# Side-chain replacements in a minibinder against an archaeal DUF86 protein

Target, a DUF86 domain-containing protein from Archaea: MKDDSVFLKHILENIDDISEFTKNITKKDFLSNKEKQNAVVRSLEVIGEAAKNISETMKEKYPKVPWKEIIGTRDKIIHHYFGVDLDIVWDIIKINLPDLNKNIKKIITELEIM

Starting minibinder, 88 residues: MSARERLREYLREQGYTEEQIDDLEAALAEIASGEDPEDRKARFRRLLRQSKSTVIRWALIALMLAGVRRLFEAPTPEEIAERILRNR

Computed backbone of the complex, before any changes:
Amino acid sequence: MKDDSVFLKHILENIDDISEFTKNITKKDFLSNKEKQNAVVRSLEVIGEAAKNISETMKEKYPKVPWKEIIGTRDKIIHHYFGVDLDIVWDIIKINLPDLNKNIKKIITELEIM
Amino acid sequence: MSARERLREYLREQGYTEEQIDDLEAALAEIASGEDPEDRKARFRRLLRQSKSTVIRWALIALMLAGVRRLFEAPTPEEIAERILRNR
């Protein structure tokens, strides 16, 4: 339970890192920049690993967060990295991560009130 | 059993409700109805932006990643399902 807060904060930190890595660049720039691609993939790995370490109790309490999908996304990216469609990675960055960020912040706020 | 039917069984095993499975299947069909790979990508992005369900958004991502190689080049829902199942 208390360790969950640490992992939730790791998720937020890595979302912020990805936002910084991709700040002020276009999708075209991202698709041609291997260094930024690698940095994003590493941060996505950390996000998935942190999600993996969150307790089952916490995951059951917040079932609207797609815990298994986040972990599964990390697994697919790592094991199929060479063949991954980077358009999909870009969509994760611009659409899915902001939504996850909001959800995780809500959980942390509720834990701090309790 | 068809690839689509096998995909539905896989999604049931993963714990999705019938409503969620119907939503995911409809989304994959909408993507497949695109005229070319760029149109299919545009449909995918639109579905991600328009879906109100966080779970559906991430499930779509996970399913499209399972198709690893040029999933947007698949011309039919059956082919999309087959690629997802092959790489699940």

The target site was largely helical. It combined nonpolar residues (Pro66, Ile70, Ile88, Ile92, Ile95, Leu97, Leu100) with acidic ones (Glu69, Asp87, Asp91, Asp99) and included a loop spanning Phe82 to Asp85. The starting binder met it mainly through helix 3 (Lys41, Phe44, Arg45, Leu48, Arg49) and helix 4 (Thr54, Arg57, Trp58, Ile61, Leu65), along with several loop residues.

All structures and binding outcomes here came from computation, not experiment. Each variant was built on and compared with the current lead, initially the starting design. Replacements always refer to the binder.

## 1. p.Val68Gly

With the loop replacement p.Val68Gly, computed binding went up, and the variant became the current lead. Valine had rested against target His80 and Gly83, whereas glycine only grazed Gly83 and Asp85. However, binder Arg69 gained hydrogen bonds to the backbone of target Phe82 and Val84. Glycine's flexibility may have let the loops fit together better, offsetting contacts lost elsewhere.

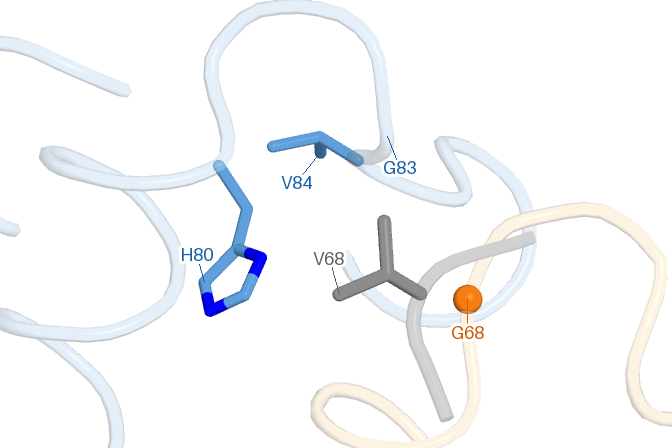
Close-up of p.Val68Gly, with the old side chain gray, the new residue orange, and target His80, Gly83 and Val84 blue. Here and below, any dashes link polar atoms that lie close in one sampled model; the text follows the consensus of the predictions, so the two can differ.

## 2. p.Tyr16Glu, p.Met64Ala, p.Phe72Gln

Predicted binding was sharply reduced by this combination. No reliable pose emerged, so the new contacts were unknown. In the binder's loops, Tyr16 had hydrogen-bonded to target Glu69 and Phe72 had covered target Ile88, which Met64 in helix 4 only skimmed. Charge repulsion and lost nonpolar cover were plausible causes, but could not be separated.

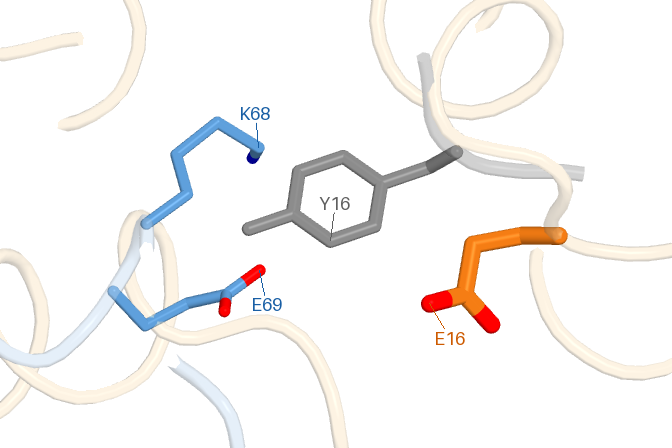
The p.Tyr16Glu replacement near target Lys68 and Glu69, with the variant laid onto the earlier pose.

## 3. p.Trp58Tyr, p.Ala62Gly, p.Arg88Leu

This variant had much lower predicted affinity. In helix 4, Tyr58 hydrogen-bonded to the backbone of target Asn96 but lost tryptophan's reach to target Thr73, Leu97 and Leu100. Binder positions 62 and 88 were marginal contacts before and after. The smaller ring was a likely contributor, though Gly62 could also have loosened the helix.

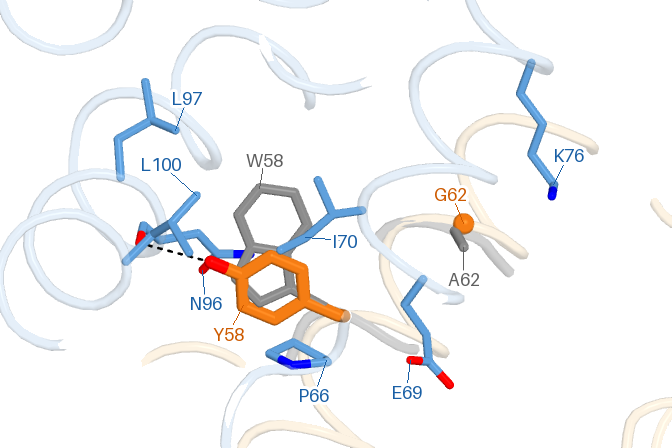
The p.Trp58Tyr and p.Ala62Gly replacements among target residues including Pro66, Lys76, Asn96 and Leu100.

## 4. p.Leu48Ile, p.Ile61Tyr, p.Phe72Trp

Computed binding went down with these replacements. In helix 3, Leu48 had lain against target Asp91 and Ile95, while isoleucine scarcely reached Ile95. Binder Tyr61 added contact with target Asp91, and Trp72 added a hydrogen bond to target Asp85, but binder Arg49 left target Ile95. The looser helix 3 packing may have outweighed the gains.

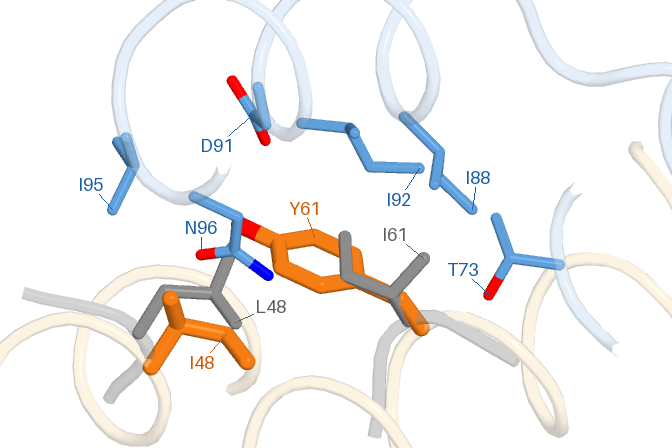
The p.Ile61Tyr and p.Leu48Ile replacements beside target residues including Ile88, Asp91, Ile92 and Ile95.

## 5. p.Arg45Val

The helix 3 replacement p.Arg45Val was predicted to destabilize the complex. Arginine had formed a salt bridge with target Asp91, despite lying near the positive target Lys27. Short, uncharged valine only brushed Asp91 and Ile95. The bridge and its accompanying packing apparently mattered more than relief from repulsion.

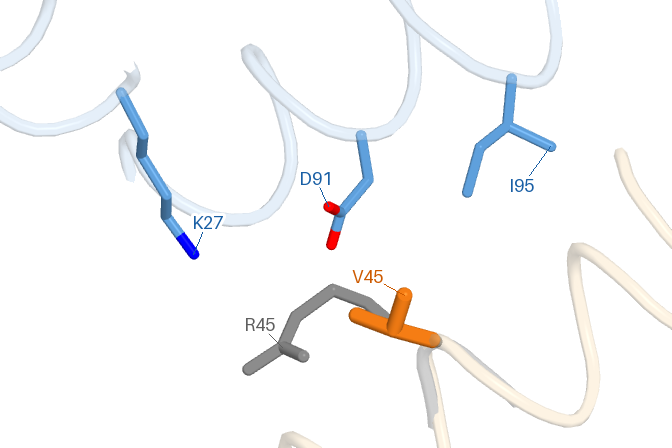
The p.Arg45Val replacement with target Lys27, Asp91 and Ile95.

## 6. p.Ile61Val

Predicted affinity was higher with p.Ile61Val, which was carried forward. Isoleucine in helix 4 had touched target Ile88, Ile92 and Asn96; valine kept only Ile92. Meanwhile, binder Phe44 settled against target Ile88 and Asp91, and binder Lys41 against target Asp87. Trimming the side chain may have let helix 3 sit more snugly.

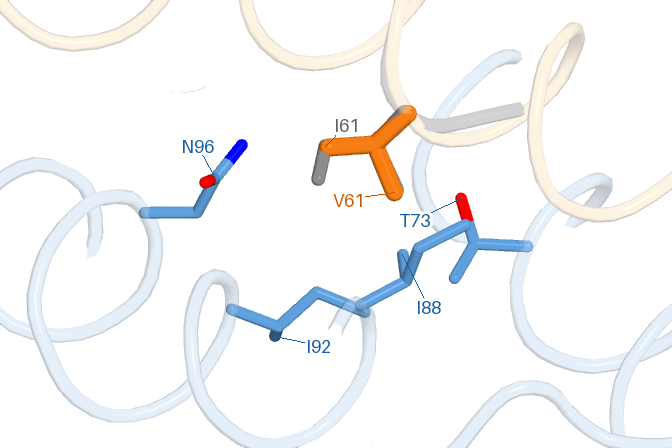
The p.Ile61Val replacement facing target Thr73, Ile88, Ile92 and Asn96.

## 7. p.Val61Leu

At the same position, p.Val61Leu sent computed binding down steeply. Leucine kept target Ile92 and reached Asn96, but binder Phe44 lost its packing against target Ile88 and Asp91. New salt bridges from binder Lys41 and Arg45 did not compensate. As with isoleucine, extra bulk here seemed to hinder neighboring contacts.

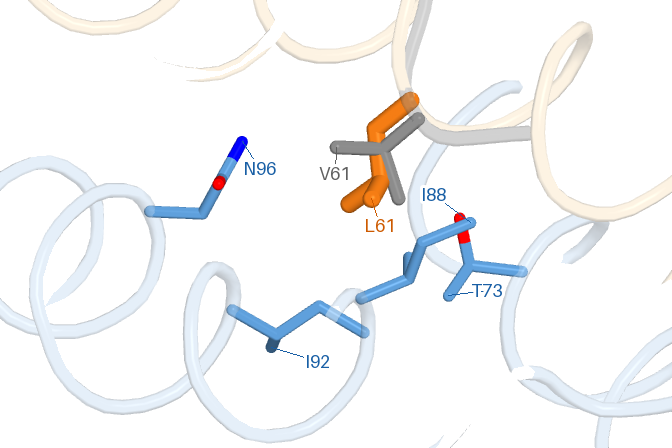
The p.Val61Leu replacement with target Thr73, Ile88, Ile92 and Asn96.

## 8. p.Arg69Leu

Predicted binding was essentially unchanged by p.Arg69Leu, and the current lead kept arginine. This loop residue lost its hydrogen bond to the backbone of target Phe82, gained packing against target Asp85, and retained its backbone-to-backbone bond with target Gly83. That bond needs no particular side chain, which may explain the tolerance.

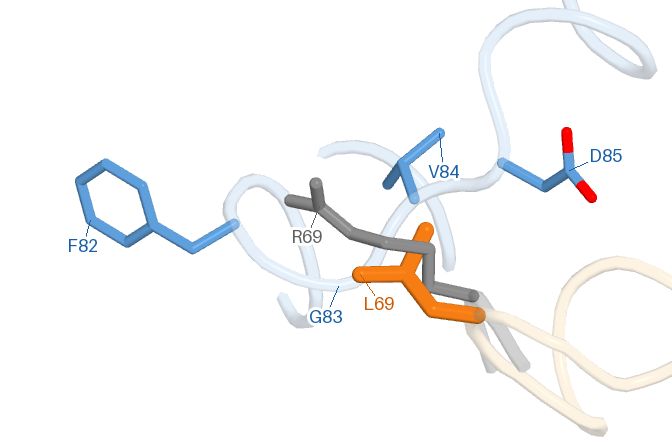
The p.Arg69Leu replacement alongside target Phe82, Gly83, Val84 and Asp85.

## 9. p.Met64Phe, p.Phe72Ala, p.Arg88Ile

Together, these replacements lowered predicted affinity. In helix 4, Phe64 pressed on target Ile88 more fully than methionine had, but Ala72 gave up the loop's hold on that residue. Binder position 88 stayed peripheral. A ring at 64 may have been a poor substitute for one at 72, although no replacement was isolated.

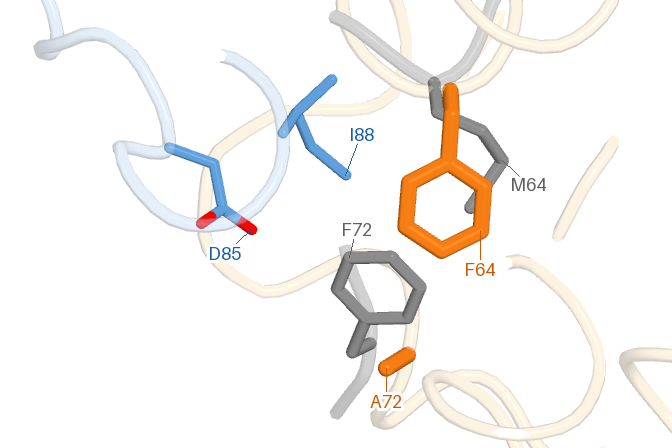
The p.Met64Phe and p.Phe72Ala replacements near target Asp85 and Ile88.

## 10. p.Tyr16Ala

On its own, p.Tyr16Ala reduced predicted binding. The loop tyrosine had leaned on target Lys68 and Glu69 and hydrogen-bonded to the latter; alanine made no lasting contact. Binder Tyr10 picked up a hydrogen bond to Glu69, but binder Phe44 lost its packing, suggesting that Tyr16 helped position the wider interface.

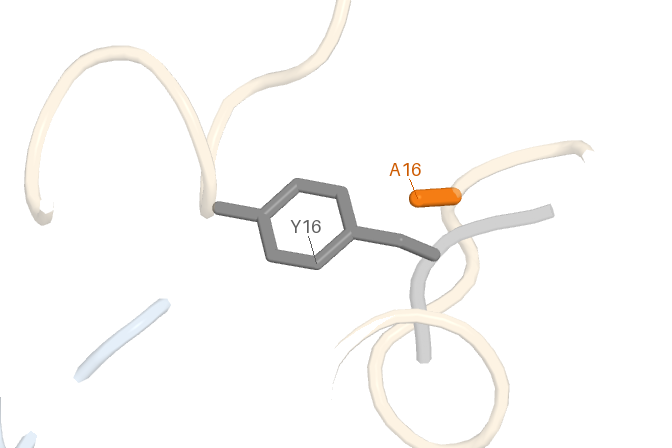
The p.Tyr16Ala replacement, with the old binder laid onto the new pose and no target residue close enough to draw.

## 11. p.Tyr16Gln, p.Lys41Glu, p.Trp58Val

This set was predicted to destabilize the complex severely. The binder could not be placed with confidence. The replacements removed the Tyr16 and Trp58 rings and reversed the charge of Lys41, formerly salt-bridged to target Asp87. Both lost packing and repulsion between acids could have contributed.

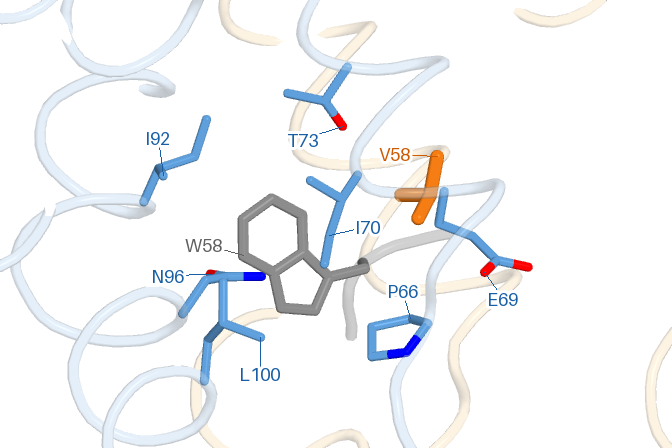
The p.Trp58Val replacement laid onto the earlier pose, near target residues including Pro66, Ile70, Ile92 and Leu100.

## 12. p.Trp58Thr, p.Leu65Ser, p.Arg69Thr

Predicted affinity was far lower for this variant, and its pose was uncertain. In the current lead, Trp58 had lain against target Pro66, Ile70 and their neighbors, and Leu65 against target Thr73, Lys76, Ile77 and Ile88. Small polar residues probably covered these surfaces poorly. The part played by Thr69 in the binder's loop was unresolved.

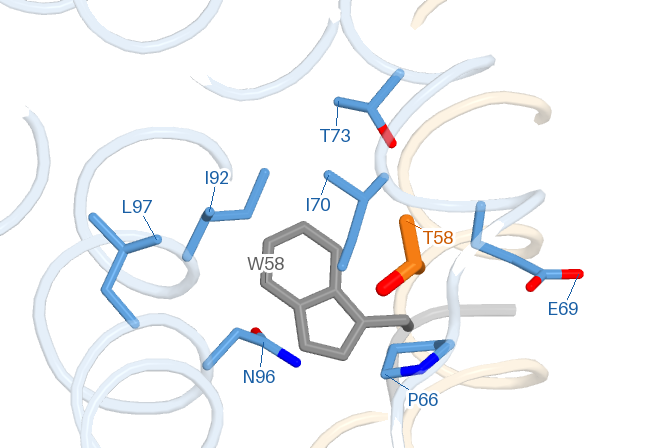
The p.Trp58Thr replacement with target residues including Pro66, Ile70, Thr73 and Leu97.

## 13. p.Trp58Leu

The single replacement p.Trp58Leu greatly reduced predicted binding. Leucine still touched target Pro66, Glu69, Ile70 and Asn96 but, like tyrosine, missed Thr73, Leu97 and Leu100. Nonpolar character alone thus appeared insufficient at this helix 4 position, where tryptophan's broad double ring spanned the whole patch.

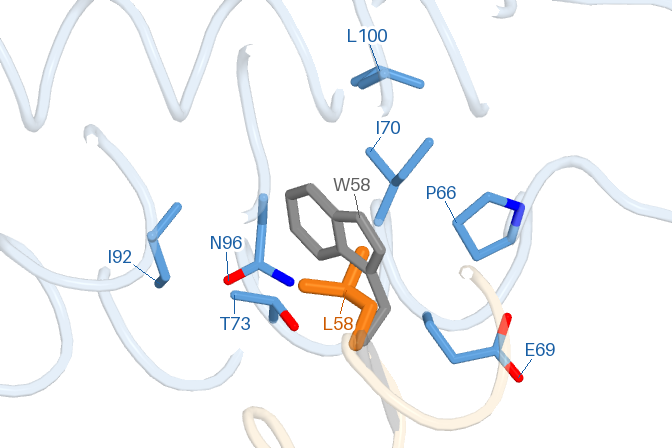
The p.Trp58Leu replacement among target residues including Pro66, Thr73, Asn96 and Leu100.

## 14. p.Thr54Glu, p.Arg70Gly, p.Leu71Ile

These replacements were predicted to stabilize the complex, and all entered the current lead. In helix 4, Thr54 had hydrogen-bonded to target Asp99. The longer glutamate lay against target Pro66 and Asp99 and hydrogen-bonded to Asn103 and the Leu100 backbone. Binder loop positions 70 and 71, previously without steady contacts, now grazed target Asp85, and binder Trp58 gained target Ile92. Glutamate's reach was a plausible explanation, but the loop changes could have shared the credit.

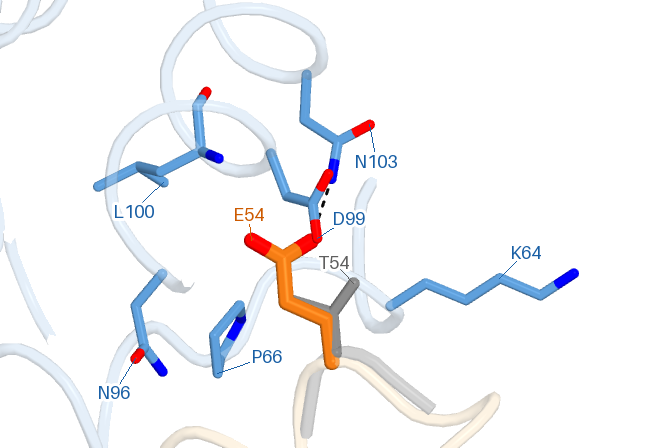
The p.Thr54Glu replacement near target residues including Pro66, Asp99, Leu100 and Asn103.

## 15. p.Asn87Phe

Computed binding stayed about level with p.Asn87Phe, which was not retained. Both asparagine and phenylalanine at this helix 5 position made only glancing contact with target His80, so the ring presumably found little surface to bury.

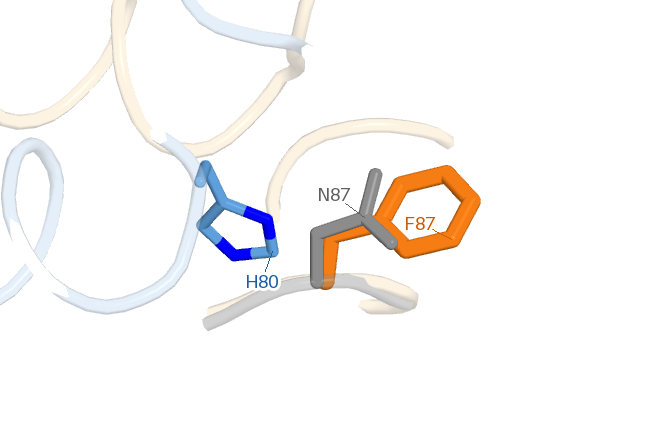
The p.Asn87Phe replacement beside target His80.

## 16. p.Tyr16Phe, p.Lys41Met, p.Arg88Leu

Predicted binding was reduced in this variant. Binder Phe16 still touched target Glu69 but lacked the hydrogen bond, and Met41 touched target Asp87 without the salt bridge. Binder position 88 again only skimmed target Lys76. The missing polar interactions were the likely cause, in unknown proportions.

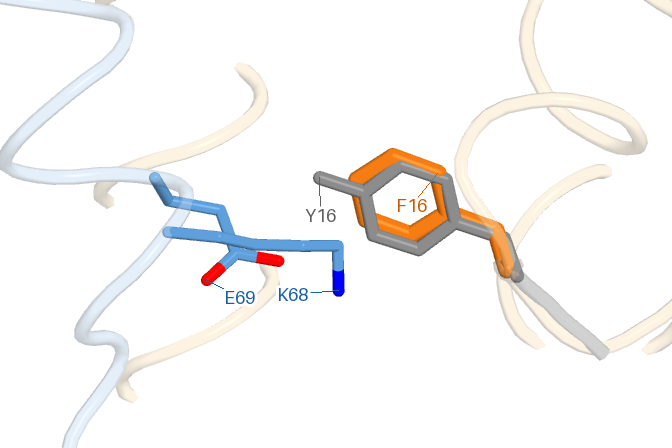
The p.Tyr16Phe replacement with target Lys68 and Glu69.

## The final design and what the target favors

The best design carried p.Thr54Glu, p.Ile61Val, p.Val68Gly, p.Arg70Gly and p.Leu71Ile. Its predicted affinity was much higher than that of the start, and its interface was modelled with confidence.

Final sequence: MSARERLREYLREQGYTEEQIDDLEAALAEIASGEDPEDRKARFRRLLRQSKSEVIRWALVALMLAGGRGIFEAPTPEEIAERILRNR

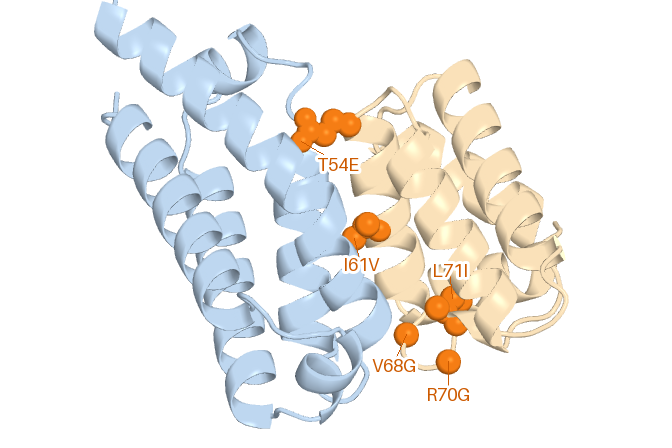
The whole final complex, with the target pale blue, the binder pale orange and side chains that differ from the start as orange spheres.

In binder helix 4, the predictions favored tryptophan at 58, spread over the patch around target Pro66, Ile70 and Leu100; every variant lacking it fared far worse. Position 61, against target Ile92, did best with compact valine, apparently leaving room for binder Phe44. Substantial nonpolar residues at 48, 65 and 72 covered target Ile95 and Ile88, although the evidence for them came only from combined replacements.

Around this core, the predictions favored partners for the target's acids: binder Arg45 near Asp91, Tyr16 at Glu69 and, less certainly, Lys41 at Asp87. Glycine at 68 suited the approach to the target loop, and Glu54 was favored in company with Gly70 and Ile71. Binder positions 69 and 87 tolerated their single replacements. The changes to avoid, by these predictions, were shrinking Trp58, enlarging Val61, and removing the charges or hydrogen-bond donors that faced the target's acidic residues.